The target was a bacterial translation elongation factor EFTu/EF1A C-terminal domain-containing protein.

Target sequence: MLHVTARIKLFKTEAGGRTSFVRSGYRPNLRFGDLYTEGALTFPDRQQMYPGAEGEVCVTLVHPEYVREHLVVSAHFDLMEGARKVGEGTLLAVPAALQKTEAASGAPVTADVL

Starting minibinder: MKKYLFISEYSDKNGEVFDIIDNIVTIPDGVDVDDYAKESKEELQEEIDDRYGIYFTFIKIVDITDVQ

Structure prediction before any mutation:
Amino acid sequence: MLHVTARIKLFKTEAGGRTSFVRSGYRPNLRFGDLYTEGALTFPDRQQMYPGAEGEVCVTLVHPEYVREHLVVSAHFDLMEGARKVGEGTLLAVPAALQKTEAASGAPVTADVL
Amino acid sequence: MKKYLFISEYSDKNGEVFDIIDNIVTIPDGVDVDDYAKESKEELQEEIDDRYGIYFTFIKIVDITDVQ
């Protein structure tokens, strides 16, 4: 498993989002491009998150290896329940352990190198 | 890659169902979906569900690769 940080938005109910709040342990799918993967959401700063809310969450990815190429800071993902999109998010922090350097691509452009 | 529909039922420690979630999961070829589901359940129970008093069961797992 891998723990990452993201900022998410849950759509309002009238915009097609959930009809009820969620709590830590909520398990939508994260959709990266065409890949659906399991992730559990935990909310360190709140007990509940309502439709229409935005906030920072901890994501526990069950199989990070299946989406490894998408695990970069600022990557966009959809929050899905089946085929229904209920929200979206952006990765804020990702451990570098699964970002491979086999191509030796040099210094990251988004680090303190410019 | 194969796609599976998982239907999962979530209950509390008293057996009260509080959510049912449809999940689509994209799994690499050569991975057994039943082994995947067992491993996912065991890892999530250890990391999350025991902490929050959550119990879940996969009600159904369906290969939907050709449906989408």
């Amino acid at each position: 498993m891998l723990h990452v940080t993201a900022r998410i938005k849950l759509f309002k109910t009238e915009a097609g989002g959930r009809t009820s709040f969620v709590r830590s342990g909520y398990r939508p799918n994260l959709r990266f491009g065409d890949l659906y993967t399991e992730g559990a959401l935990t909310f360190p700063d709140r007990q509940q998150m309502y439709p229409g809310a935005e906030g920072e969450v901890c994501v526990t990815l069950v199989h990070p290896e299946y989406v490894r190429e998408h695990l970069v800071v600022s990557a966009h993902f959809d929050l899905m329940e089946g085929a229904r999109k209920v929200g979206e998010g952006t990765l804020l922090a990702v451990p570098a352990a699964l970002q491979k350097t086999e191509a030796a691509s040099g210094a990251p452009v988004t680090a303190d190198v410019l | 890659m194969k796609k599976y529909l998982f239907i999962s039922e979530y209950s509390d420690k008293n057996g009260e169902v509080f959510d049912i979630i449809d999940n689509i999961v994209t799994i690499p070829d050569g991975v057994d979906v039943d082994d995947y589901a067992k491993e996912s359940k065991e890892e999530l129970q250890e990391e999350i569900d025991d902490r929050y008093g959550i119990y879940f069961t996969f009600i159904k797992i369906v290969d939907i690769t050709d449906v989408q």

All structures and effects described here came from computer predictions, and none was confirmed by experiment.

The first candidate, Ile24Phe in the binder's second strand, was predicted to stabilize the complex. Both residues lay against the target's Tyr36, Gly82 and Ala83 and hydrogen-bonded through their backbone to its Asn29. The ring may have covered this patch better, but it found no new partners, and binder Thr26 lost its hold on target Leu35 and Tyr36. This candidate became the parent sequence.

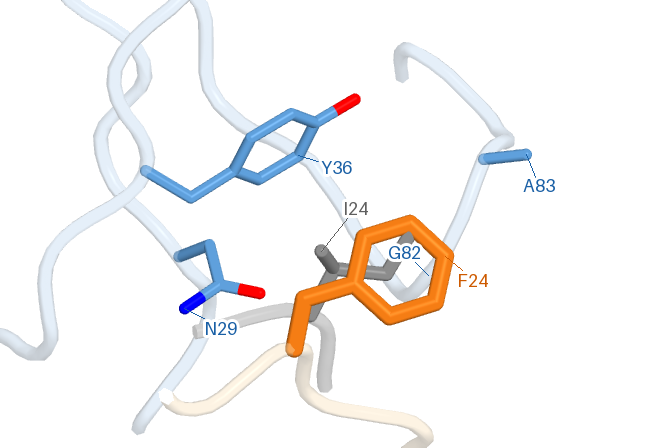
Ile24Phe beside target Asn29, Tyr36, Gly82 and Ala83, with the old side chain gray, the new one orange and target residues blue. Each close-up shows one of several predicted models, with close polar atoms joined by dashes; the text follows the consensus of the predictions, so the two can differ.

Leu44Tyr, in the binder's first helix, left predicted stability about the same. Leucine had touched target Met1 and Arg27; the longer tyrosine gave up Met1 and reached Glu38, Ala40 and Val62, while binder Thr26 recovered its lost contacts. Wider contact alone brought no benefit, and leucine stayed.

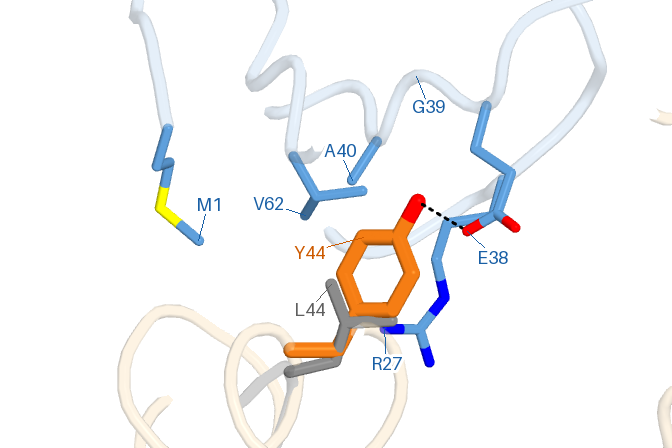
Leu44Tyr among target Met1, Arg27, Glu38, Ala40 and Val62.

Tyr10Trp, in the first strand, was predicted to destabilize the complex. Tyrosine had rested against target Arg27 and hydrogen-bonded to it. With the bulkier tryptophan, no reliable binding arrangement emerged, so the cause remained uncertain. The swap was dropped.

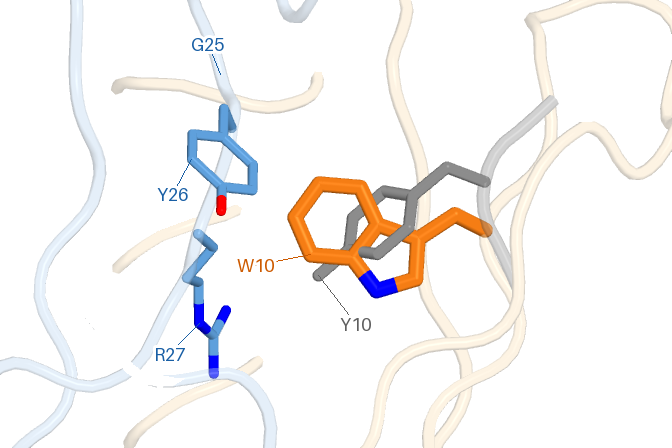
Tyr10Trp near target Gly25, Tyr26 and Arg27.

Next came Asp19Glu + Thr26Asn, both in the second strand, and the pair was predicted to stabilize the complex. Glu19 preserved the salt bridge to target Arg18, though it approached the like-charged target Glu81. Where Thr26 had only grazed target Tyr66, Asn26 met Leu35 and hydrogen-bonded to the backbone of Tyr36, partly through its own backbone, as paired strands do. Contacts also shifted elsewhere, and neither swap could be credited alone. Both entered the parent sequence.

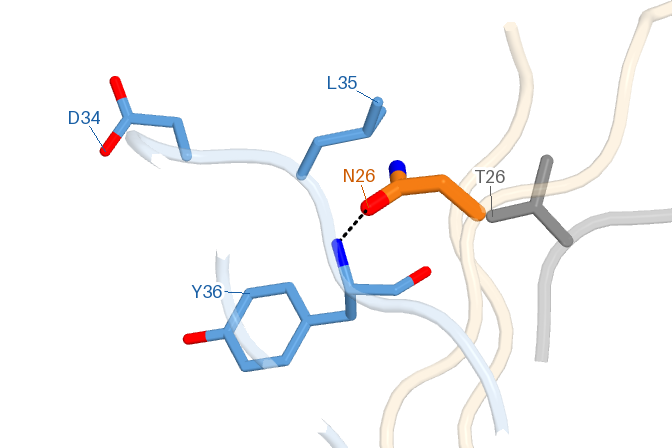
Thr26Asn alongside target Asp34, Leu35 and Tyr36.

Destabilization was predicted for Phe6Gln, in the first strand. Phenylalanine had made no lasting target contact, whereas glutamine hydrogen-bonded to target Glu38. Losing a hydrophobic ring that supported the binder's own fold may have cost more than this bond returned, and Phe6 was retained.

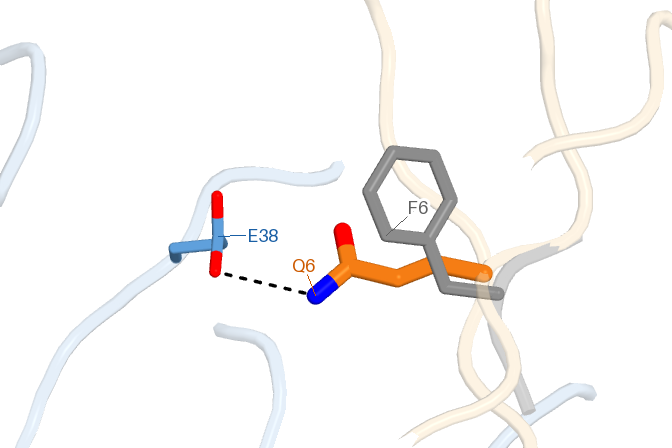
Phe6Gln near target Glu38.

The helix swap Glu43Asp made no appreciable difference to predicted stability. Both acids touched target Met1, which suggested that the extra length mattered little. The parent sequence was unchanged.

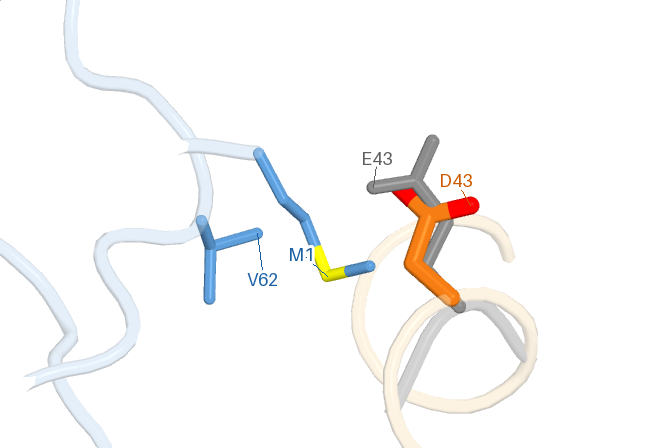
Glu43Asp near target Met1 and Val62.

Val31Lys, in a binder loop, was likewise predicted to be neutral. Either side chain merely brushed target Tyr66, so the added charge probably lay too far out to matter. It was not carried forward.

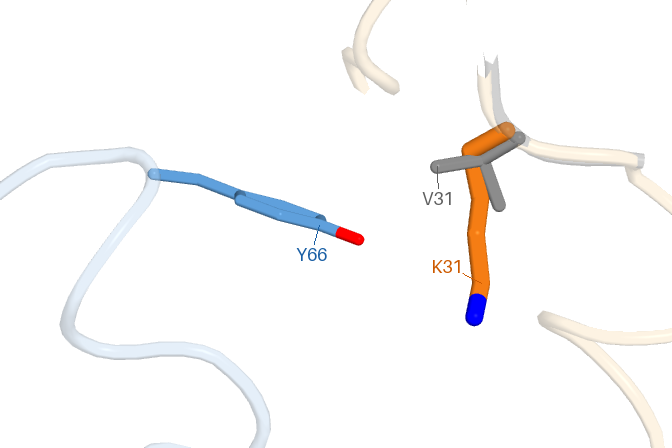
Val31Lys near target Tyr66.

With Glu19Gln, the complex was predicted to be less stable. The neutral amide gave up the salt bridge to target Arg18 and only skimmed Arg18 and Tyr26. That attraction apparently outweighed any repulsion from target Glu81, and glutamate stayed.

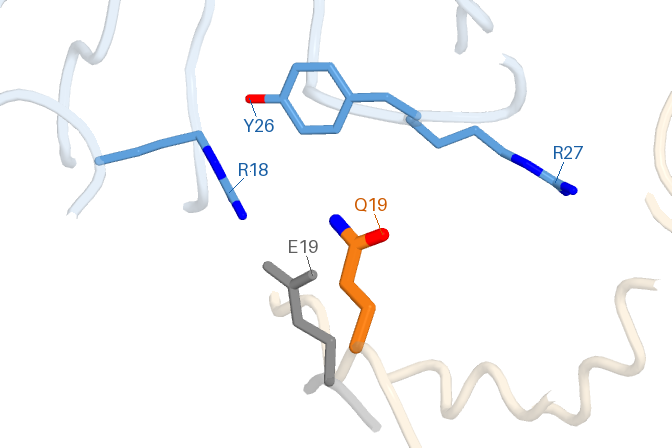
Glu19Gln near target Arg18, Tyr26 and Arg27.

Lys3Trp, in the first strand, was predicted to destabilize the complex. Tryptophan leaned on target Tyr36 just as lysine had, while the binder's Met1 lost touch with target Tyr66. The added bulk gained no partner and may have disturbed this end of the binder, so it was discarded.

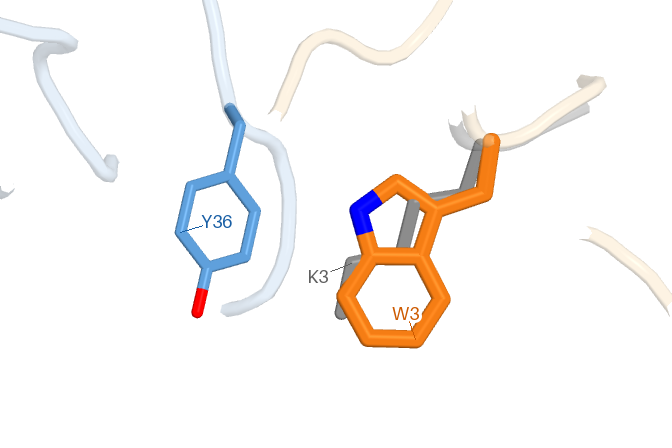
Lys3Trp beside target Tyr36.

For Tyr10Ile + Pro28Ile, the prediction was a strongly destabilized complex. Tyr10 had hydrogen-bonded to the backbone of target Arg27, but isoleucine made no persistent contact. In the loop after the second strand, Ile28 kept proline's contact with target Tyr66 and added a backbone hydrogen bond to it. Losing the tyrosine's bond or the proline's rigidity could each have been responsible, and neither swap was kept.

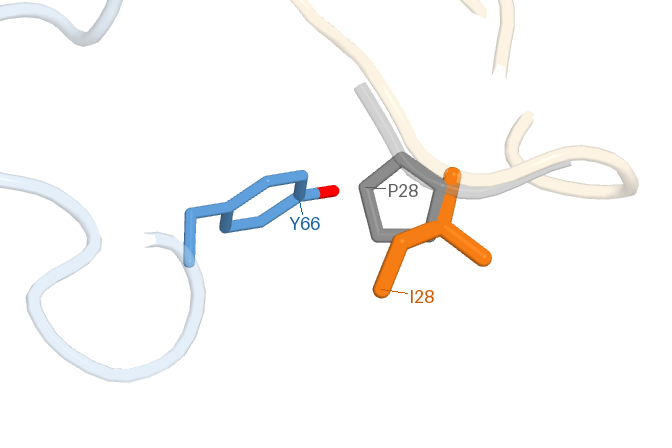
Pro28Ile beside target Tyr66.

The charge reversal Glu19Arg was predicted to destabilize the complex. It replaced the salt bridge to target Arg18 with a close approach of positive charges. Together with the glutamine result, this pointed to a preference for an acid, and the parent sequence kept Glu19.

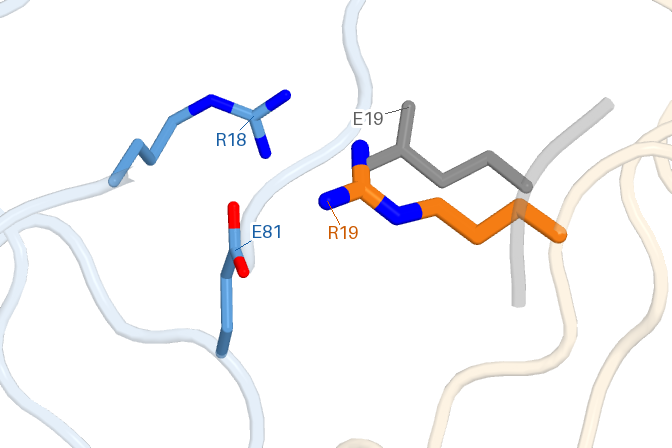
Glu19Arg near target Arg18 and Glu81.

Predicted stability hardly moved with Ser40Pro, in the first helix. Serine's hydrogen bonds to target Arg27 and Glu38 gave way to proline's contacts with Val62 and His63. The exchange seemed roughly even, and serine remained.

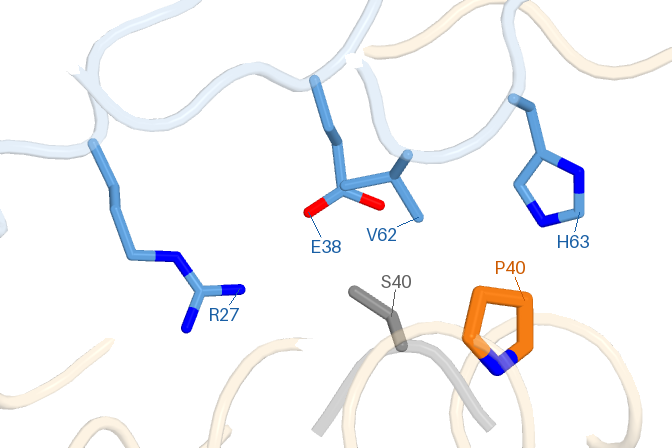
Ser40Pro among target Arg27, Glu38, Val62 and His63.

Tyr52Asn, farther along that helix, was predicted to destabilize the complex. The ring had spanned target Ser24 and Thr42, while the shorter asparagine reached only Ser24, and binder Glu47 lost a hydrogen bond to target His3. Reduced surface coverage was a plausible cause, and the swap was set aside.

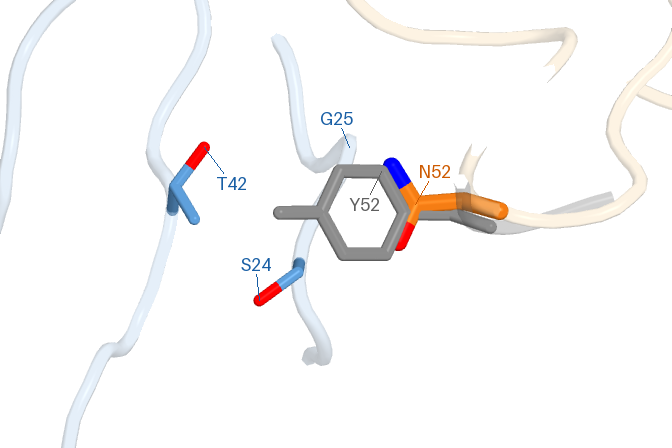
Tyr52Asn near target Ser24, Gly25 and Thr42.

The reversion Phe24Ile had essentially no predicted effect. Isoleucine made the same contacts with target Asn29, Tyr36, Gly82 and Ala83. Phenylalanine stayed, but its earlier advantage did not recur now that the binder carried Glu19 and Asn26.

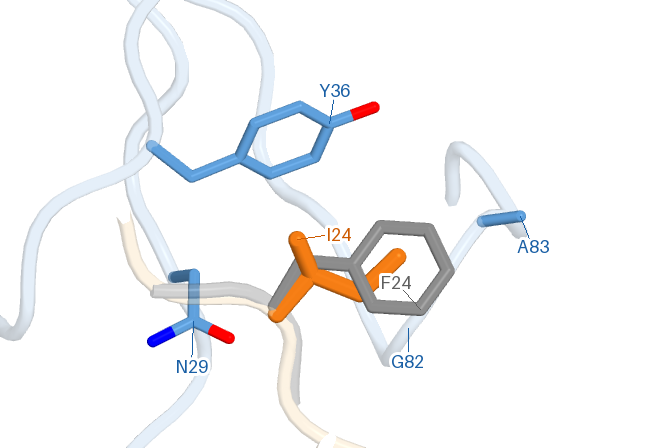
Phe24Ile beside target Asn29, Tyr36, Gly82 and Ala83.

Leu44Tyr was tried again and was predicted to stabilize the complex greatly. Tyrosine retained leucine's current contacts with target Met1, Arg27 and Val62 and extended to Glu38, Ala40 and Thr60. Unlike before, it also hydrogen-bonded to the backbone of Thr60 and Val62. The parent sequence had acquired Asp19Glu + Thr26Asn since the earlier attempt, which may have seated the binder so that the hydroxyl could reach these partners. Tyr44 was adopted.

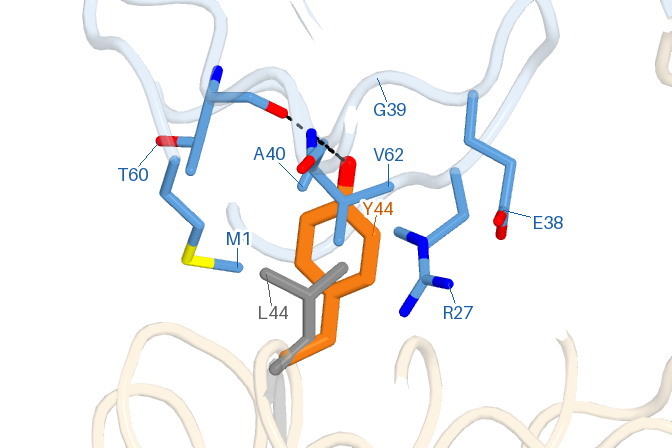
Leu44Tyr among target Met1, Arg27, Glu38, Ala40, Thr60 and Val62.

A large destabilization was predicted for Phe58Trp, in the third strand. Phenylalanine had lightly touched target Arg27 and Glu38, and tryptophan grazed only Glu38. Binder Tyr44 also lost its hydrogen bond to target Val62, suggesting that the larger ring disturbed its placement. Phe58 stayed.

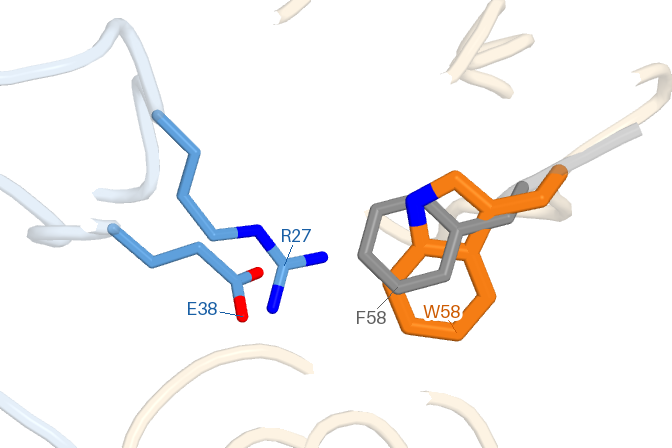
Phe58Trp near target Arg27 and Glu38.

Tyr10Phe + Val25Tyr was predicted to destabilize the complex severely. Phe10 lay against target Arg27 but lacked the hydroxyl to bond with its backbone. In the second strand, Tyr25 added target Asn29 and Thr37 to valine's contact with Glu38, while binder Tyr44 lost its bond to target Thr60. Either the missing hydroxyl or crowding at position 25 could have been to blame, and both swaps were dropped.

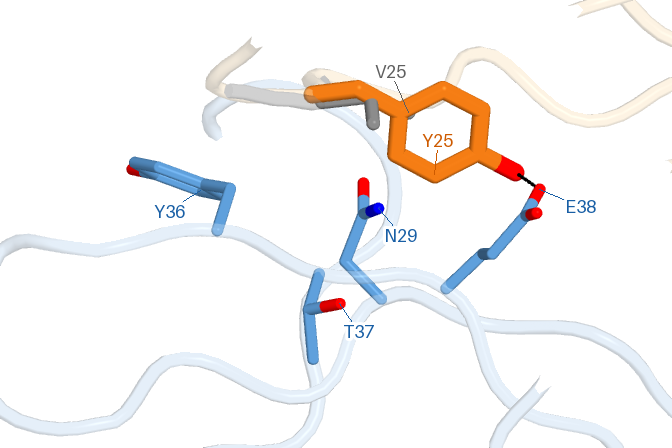
Val25Tyr among target Asn29, Tyr36, Thr37 and Glu38.

Tyr44Phe was predicted to destabilize the complex sharply. The ring kept most of its target neighbors, but the hydrogen bonds to the backbone of Thr60 and Val62 vanished. Because only the hydroxyl had been removed, this was good evidence that those bonds underlay much of the tyrosine's benefit. Tyr44 remained.

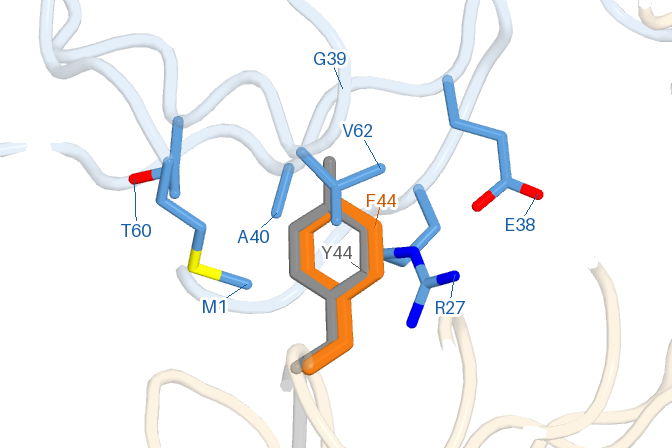
Tyr44Phe among target Met1, Arg27, Glu38, Ala40, Thr60 and Val62.

The best design overall carried Asp19Glu + Ile24Phe + Thr26Asn + Leu44Tyr, and its confidently modelled complex was predicted to be far more stable than the starting one.

Final sequence: MKKYLFISEYSDKNGEVFEIIDNFVNIPDGVDVDDYAKESKEEYQEEIDDRYGIYFTFIKIVDITDVQ

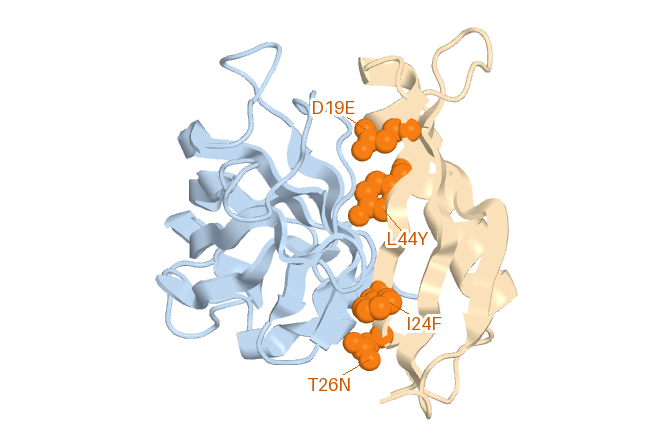
The whole final complex, with the target pale blue, the binder pale orange and the side chains that differ from the start as orange spheres.

Against this target, the predictions favored a binder whose second strand hydrogen-bonded along target Gly82, Asn29 and Tyr36 while its helix covered the surface around Glu38 and Val62. The clearest preference was for tyrosine at binder position 44, placed so that its hydroxyl reached the backbone of target Thr60 and Val62. Position 19 called for an acid facing target Arg18, and position 52 did better with a ring spanning target Ser24 and Thr42. Tyrosine at position 10, beside target Arg27, was best left alone, although only tryptophan was tested there by itself. Position 24 accepted either hydrophobic residue once Glu19 and Asn26 were present, and Asn26 was supported only as part of that pair. Positions 31, 40 and 43 tolerated the swaps tried.

The predictions argued against a neutral or positive residue at binder position 19, glutamine in place of Phe6, and tryptophan at positions 3, 10 or 58. Above all, they disfavored changes that cost binder Tyr44 its hydrogen bonds to the target's backbone, even when new contacts appeared elsewhere.